Designing a minibinder for an SseB N-terminal domain protein

The target was an SseB protein N-terminal domain-containing protein from Pseudonocardiaceae.

Target sequence, possibly a single domain of that protein: MTDPVPNLGNDATATLFDAIDHAVAEAEDTASGFVPFVLAVLPDGEKVAKRYVDDEENFTVEGSVALARQDLAAADPVPRHVALAWDGFLTLDEDRTEAVFVDAYEQGRPEGVRFAQRYLRGGNGLELLGNPLLLNHRPEPMLPLPTGPAGEATDARAAAIARIQALADRQKRR

Starting minibinder sequence: SLLDELDDDNPYASYLRHIIRAVEDQFEDNPEKSDEVKERIRRAIEANGGRVDEALIDAVMDDPDVREAFKAYLLSSAQ

The predicted pose of the binder on its target:
Amino acid sequence: MTDPVPNLGNDATATLFDAIDHAVAEAEDTASGFVPFVLAVLPDGEKVAKRYVDDEENFTVEGSVALARQDLAAADPVPRHVALAWDGFLTLDEDRTEAVFVDAYEQGRPEGVRFAQRYLRGGNGLELLGNPLLLNHRPEPMLPLPTGPAGEATDARAAAIARIQALADRQKRR
Amino acid sequence: SLLDELDDDNPYASYLRHIIRAVEDQFEDNPEKSDEVKERIRRAIEANGGRVDEALIDAVMDDPDVREAFKAYLLSSAQ
């Protein structure tokens, strides 16, 4: 059976929804936005979480997310999969709405997925607007490629190589 | 720290909650069908010893009504 979420197996999908639900809870508790965080599962199955703050005196979401991406790109050991969550705004049909965002990625896949859960802040907490949205944007791989015989992402690795070769071939013919 | 808050989380419980929401959304206008599908999920949990884990998700997603509901839940929101 094909995975219901592109490029994520069941464990990675579970981490994605865990991150969405946790981010909503964080947004409810923090009116000014929550500190970006990563949920990861290490190769031994250990679950870890980490918050990212770019500058404790001049905190920005954008800078903190960039730190998280830098940390993940250099991860050692490389997690099996990750979810990176932050608070921001989503514009749909010219309506700008607060949303939690999650980028989820499973090691060895050609790309990740981005989800957004829109919400409104009311007197009694958050009201969720509809279901989580699978956005069209696909994050570039967020984790190092697997190495050696442990690289059982052969399909994802082969697919990434094939896409690069196809793009190069198209450029040569243009 | 965030580590302390997340160590006891069960990500598969989060996955299951979204599956149940998907079923409720798909059969919003048919409460009897929604209840029937949710009862099958409840029975799957019981058959799995009450554990909410990958084996449960696999069993629940073998149900065509659940698979269709979950795909509609996520794919209808794609942009």

Every structure here was computed, not measured, and every verdict on binding is a prediction drawn from a modelled interface.

1. The first mutant carried Y15A/M61L, which was predicted to make it bind far worse than the starting design. Binder Y15, in the first helix, had rested against target T13, A14 and F17, whereas alanine reached only A14. Leucine at binder position 61 kept methionine's contact with target P4, and the pose shifted. Losing the broad ring seemed the likelier cause, although the changes came together. The starting design remained the current lead.

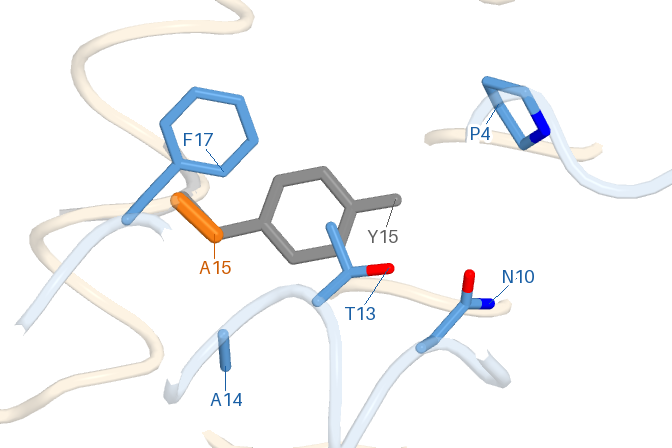
Binder change Y15A, with the old side chain in gray, the new one in orange, and target P4, N10, T13, A14 and F17 in blue. Each close-up shows one of several predicted models, with close polar atoms joined by dashes; some don't hold up in repeat predictions, and the text doesn't count them.

2. Against the target, the Y12L/H18F/D58L/Y73T form was predicted to perform far worse than the current lead. Binder Y12, H18 and D58 had made hydrogen bonds to target D11, D21 and N10, respectively, while binder Y73 lay against target N131 and P132. Leucine and phenylalanine side chains cannot make such bonds, which may have mattered, but the mutant could not be placed reliably on the target.

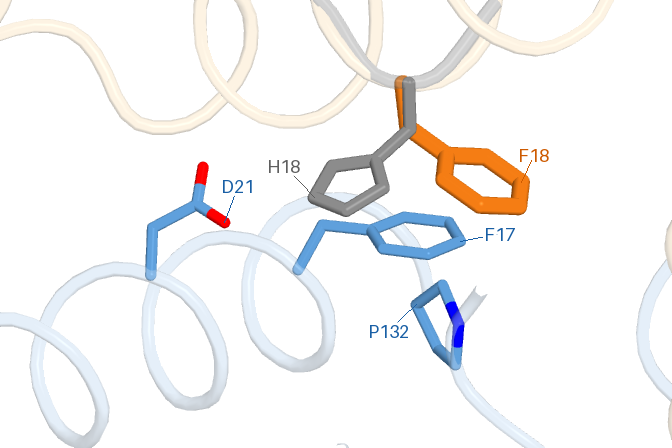
Binder change H18F, laid onto the earlier pose, with target F17, D21 and P132.

3. With R21Y/Y73R, the binder was expected to bind much less tightly. Its R21 had hydrogen-bonded to the backbone of target G130, and its Y73 had covered N131 and P132 in the same target loop. The mutant adopted a different pose, where Y21 only grazed target N10 and R73 only grazed target D21. This suggested that contact with the loop helped orient the binder.

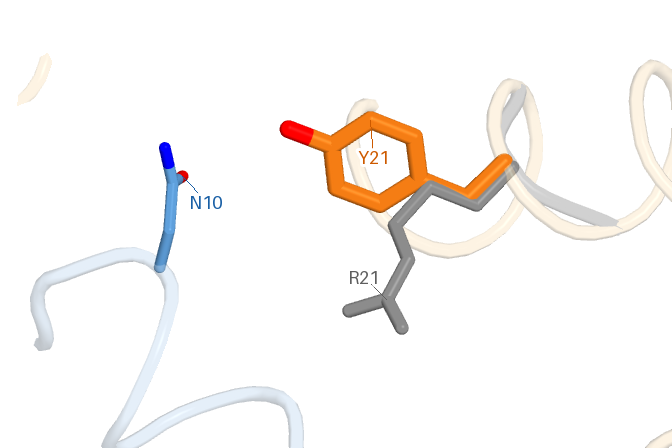
Binder change R21Y near target N10, with the old binder laid onto the new pose.

4. Predicted engagement of the target by the L3F/P11H mutant stayed about the same. At the start of the binder's first helix, histidine kept proline's contacts with target A14, D18 and K47 and added hydrogen bonds to target D11 and T15. In the binder's opening strand, however, phenylalanine lost leucine's contact with target A49. Gains and losses may have cancelled, and neither change was kept.

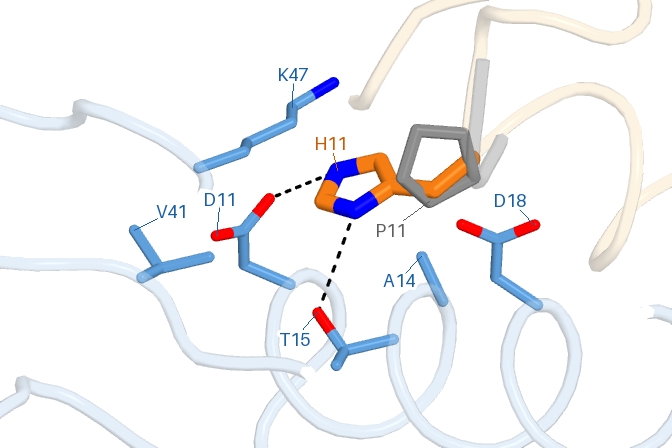
Binder change P11H among target D11, A14, T15, D18 and K47.

5. Y15I/D25T made the design bind far worse in the prediction. Isoleucine still touched target T13, A14 and F17, but threonine lost the hydrogen bond from binder D25 to target N131. The pose shifted, and binder S14 also lost its bond to target D21. Either the missing polar contacts or the swap of a flat ring for a branched side chain could have been responsible.

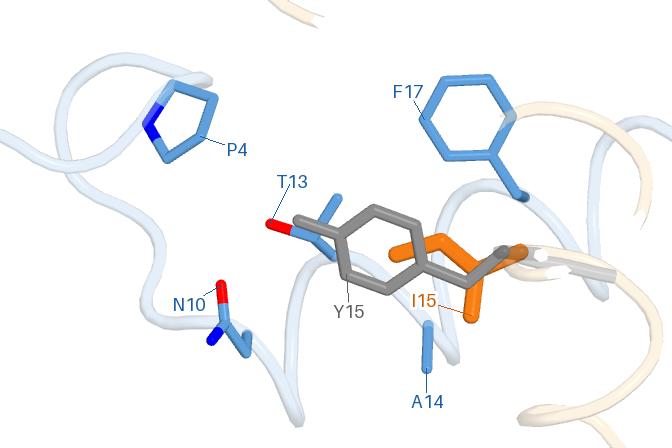
Binder change Y15I with target P4, N10, T13, A14 and F17.

6. The L3I/D7E form was computed to perform better against the target than the current lead. Binder L3 had leaned on target A49 and binder D7, in a loop, had brushed target K47, yet neither replacement held a steady contact. Elsewhere, binder E54 gained a hydrogen bond to target N10. The contacts at the changed positions did not explain the gain. This mutant became the current lead.

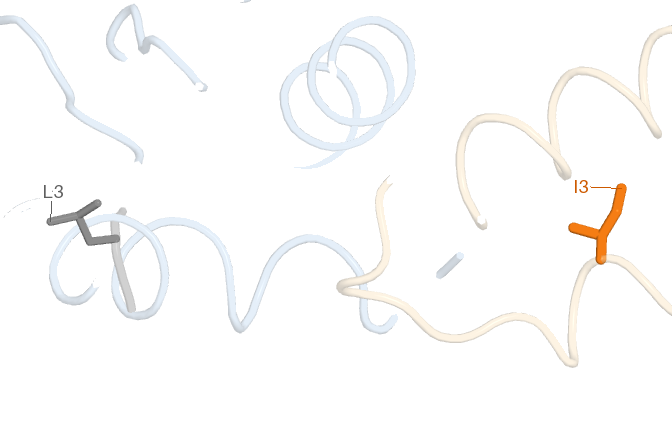
Binder change L3I, with the old binder laid onto the new pose and no target residue near enough to draw.

7. With Y15F/M61H/S76L/S77N, binding was expected to be far weaker. In the binder's fourth helix, S76 had skimmed target N131 and L133, while S77 touched target L133 and bonded to the backbone of target P132 and L134. Larger residues might have crowded that close approach. But the changes also removed the hydroxyl of binder Y15 and replaced the methionine against target P4, and no dependable pose emerged to separate these possibilities.

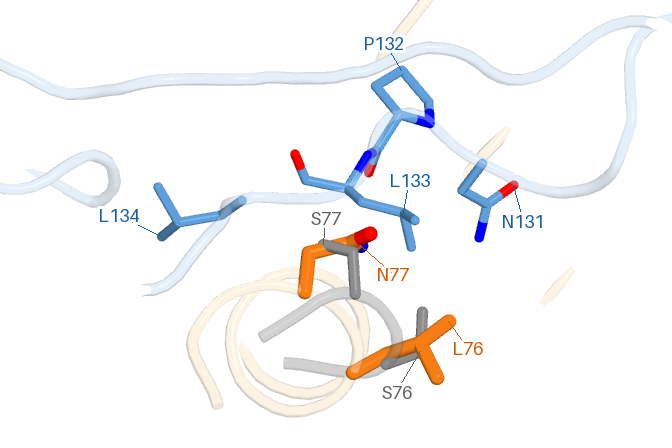
Binder changes S77N and S76L, laid onto the earlier pose, beside target N131, P132, L133 and L134.

8. Modelled engagement by the S1R/H18Y/D25E/Y73W mutant intensified. Binder Y18 kept histidine's contacts with target F17 and P132 and its hydrogen bond to target D21, and now also pressed against D21. Binder W73 retained target N131 and P132, reached F17 and F115 as well, and bonded to the P132 backbone. Binder E25 preserved the bond to target N131, and binder R1 just brushed target R51. The larger rings plausibly filled this partly nonpolar patch better, though neither was tested alone. All four changes entered the current lead.

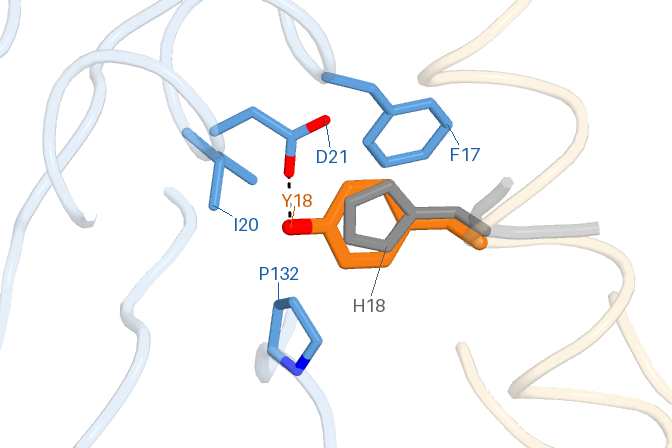
Binder change H18Y with target F17, I20, D21 and P132.

9. Y15K/M61V was predicted to make binding far worse. Binder Y15 had covered target T13, A14 and F17, and binder M61 had touched target P4, but the mutant found no trustworthy pose. A charged lysine would probably suit that surface poorly. Alanine, isoleucine and phenylalanine had also appeared here in poorly faring mutants, suggesting a preference for tyrosine itself, although other changes always came along.

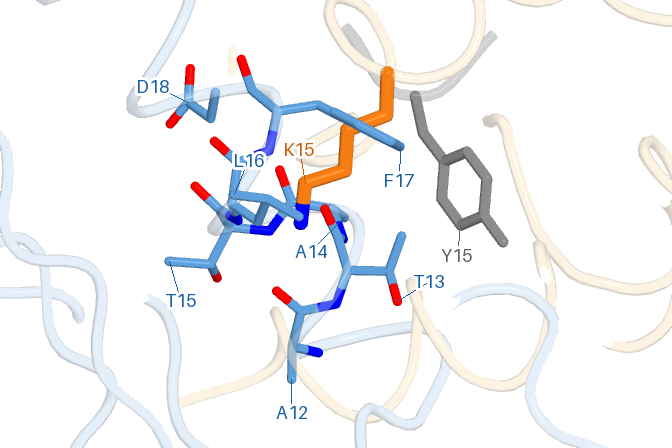
Binder change Y15K, laid onto the earlier pose, near target T13, A14, F17 and D18.

10. Against the target, the A22G/E25D/V52I/W73Y form was expected to fall far short of the current lead. Returning binder position 73 to tyrosine gave up its contacts with target F17 and F115 and its bond to the P132 backbone, while the shorter D25 scarcely reached target N131. Binder positions 22 and 52 had no stable contact before or after. The result supported a role for tryptophan, although glycine could also have loosened the first helix.

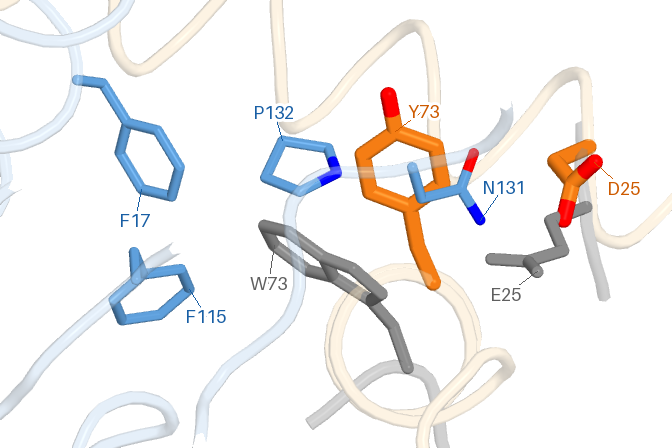
Binder changes W73Y and E25D with target F17, F115, N131 and P132.

11. With E5H/Q79R, the binder was expected to bind about as tightly as before. Its E5 had made no lasting contact, whereas H5 touched and hydrogen-bonded to target E46. At the binder's tail, R79 bonded to target N136 through its backbone, as glutamine had. New backbone bonds also formed to target A49 and L134, so the contacts left the flat result unexplained. The changes were not carried forward.

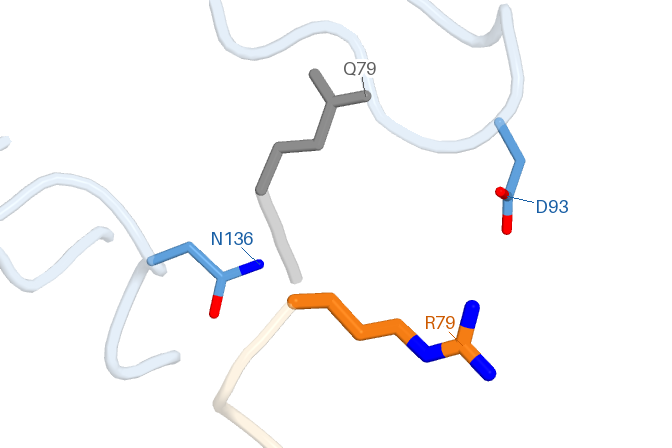
Binder change Q79R with target D93 and N136.

12. Predicted engagement by the L2H/R17I mutant waned sharply. Binder L2 had only glanced off target R51, but binder R17, in the first helix, had formed a salt bridge with target D21. Isoleucine cannot pair with that acidic side chain, making the lost charge a reasonable suspect. The mutant's placement was too uncertain to confirm it.

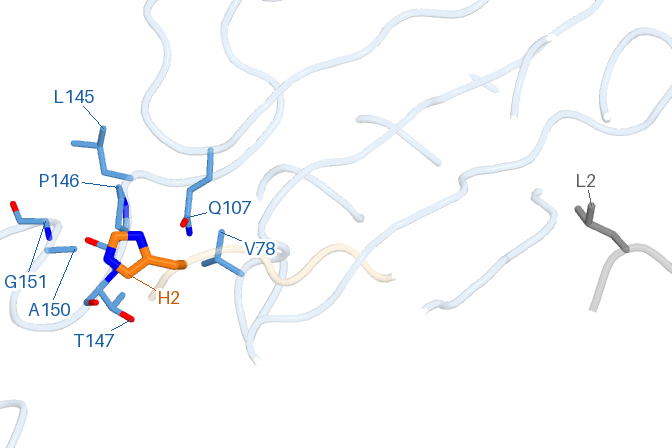
Binder change L2H, laid onto the earlier pose, with target V78, Q107, L145, P146 and T147.

13. L2E/R17Q/R21E/Q79M made the design bind worse in the prediction. Binder Q17 lost the salt bridge to target D21, and the glutamates at binder positions 2 and 21 gave up their predecessors' faint contacts. Binder M79 settled against target L90, L92, L133 and L135, a natural setting for methionine. That packing apparently could not offset the other changes, which again included the removal of R17.

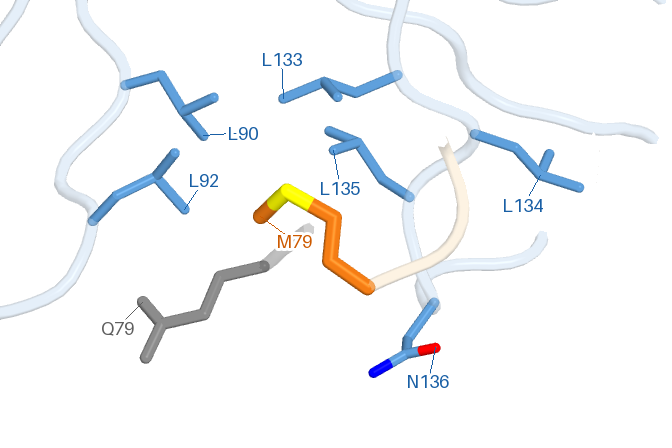
Binder change Q79M among target L90, L92 and L133 to N136, with the old binder laid onto the new pose.

14. The L2I/A22F form was predicted to outperform the current lead. Where binder L2 had hardly met target R51, I2 nestled against target K50, Y52 and D71. Binder R1 and E5 gained backbone bonds to target V53 and A49, as in the pairing of neighbouring strands. Binder F22 reached target F17 and N131, where alanine had made no steady contact. Either region might have supplied the gain, despite some packing lost elsewhere, and both changes joined the current lead.

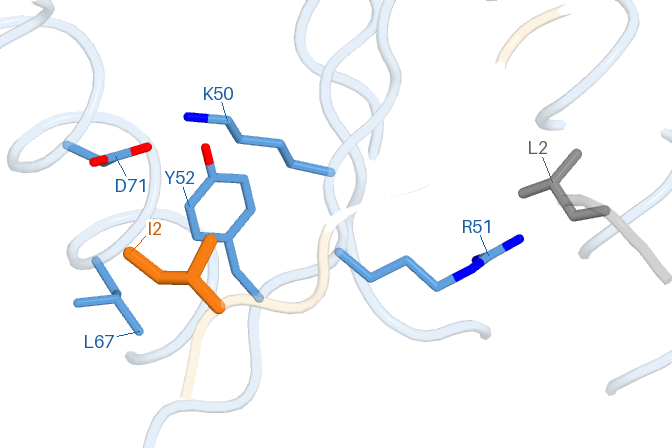
Binder change L2I with target K50, R51, Y52, L67 and D71, the old binder laid onto the new pose.

15. With I2N/E7G/S14R/M61D, the binder was expected to hold far less tightly. Its R14 formed salt bridges with target D18 and D21, replacing serine's contact with target F17 and hydrogen bond to D21. However, binder N2 and G7 kept only glancing contacts with target K50 and K47, and binder D61 lost methionine's packing against target M1. Backbone bonds to target A49, R51 and V53 vanished, so the lost strand pairing may have outweighed the new salt bridges.

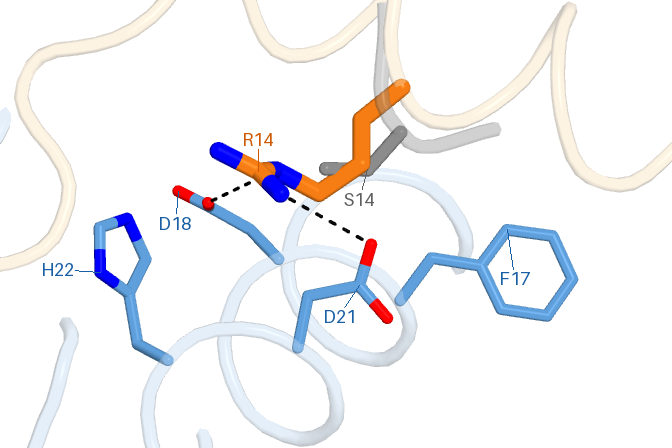
Binder change S14R with target F17, D18, D21 and H22.

16. Computed engagement by the R21K/F22L mutant persisted essentially unchanged. Lysine kept arginine's hydrogen bond to target N131. Leucine lost the ring's contact with target F17 and only brushed N131, while binder L74 gained contact with target F115. A ring at binder position 22 therefore seemed dispensable, hinting that L2I had mattered more in mutant 14. Neither change was kept.

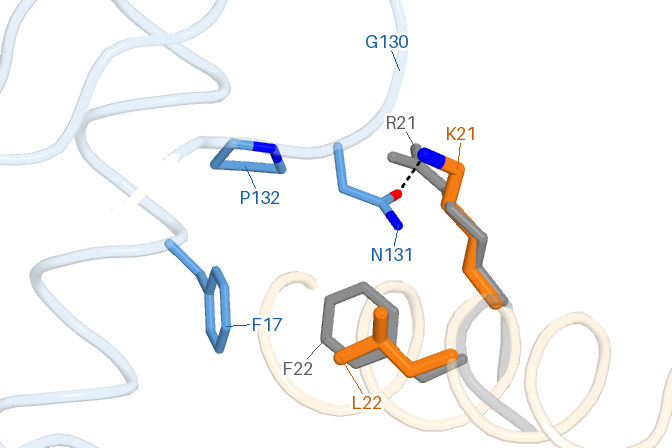
Binder changes R21K and F22L with target F17, G130, N131 and P132.

The best design was mutant 14, which carried S1R/L2I/L3I/D7E/H18Y/A22F/D25E/Y73W relative to the start. It was predicted to bind far better than the starting design, and its interface was modelled with confidence.

Its sequence: RIIDELEDDNPYASYLRYIIRFVEEQFEDNPEKSDEVKERIRRAIEANGGRVDEALIDAVMDDPDVREAFKAWLLSSAQ

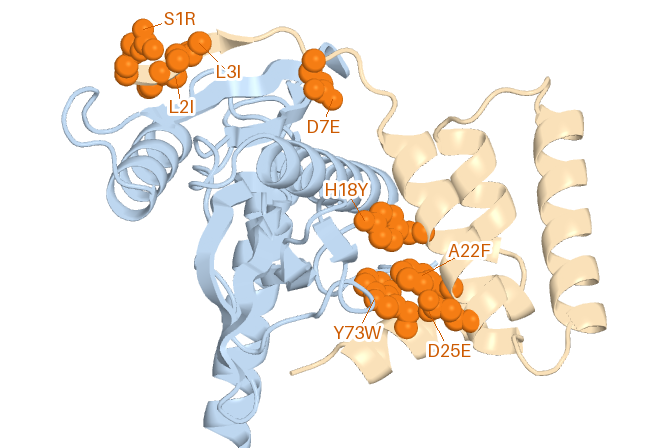
The whole final complex, with the target in pale blue, the binder in pale orange, and side chains that differ from the start as orange spheres.

Taken together, the predictions favored large aromatic side chains around target F17 and the loop holding target N131 and P132: tyrosine at binder positions 15 and 18, and tryptophan at 73, each combining packing with a hydrogen bond. Around these, they favored polar partners, with binder R17 pairing with target D21 and binder E25 reaching target N131. Arginine or lysine served at binder position 21, and phenylalanine or leucine at 22. They also favored an opening strand, with isoleucine at positions 2 and 3, paired along target A49 to V53, and a small serine at binder position 77 against the backbone of target L134.

Because changes always came in groups, these preferences remained inferences. The predictions argued against replacing binder Y15 or M61, removing the charge of R17, shrinking W73, or putting a polar residue at position 2. New contacts elsewhere brought no predicted benefit when they came at the cost of the strand pairing or the salt bridge from binder R17 to target D21.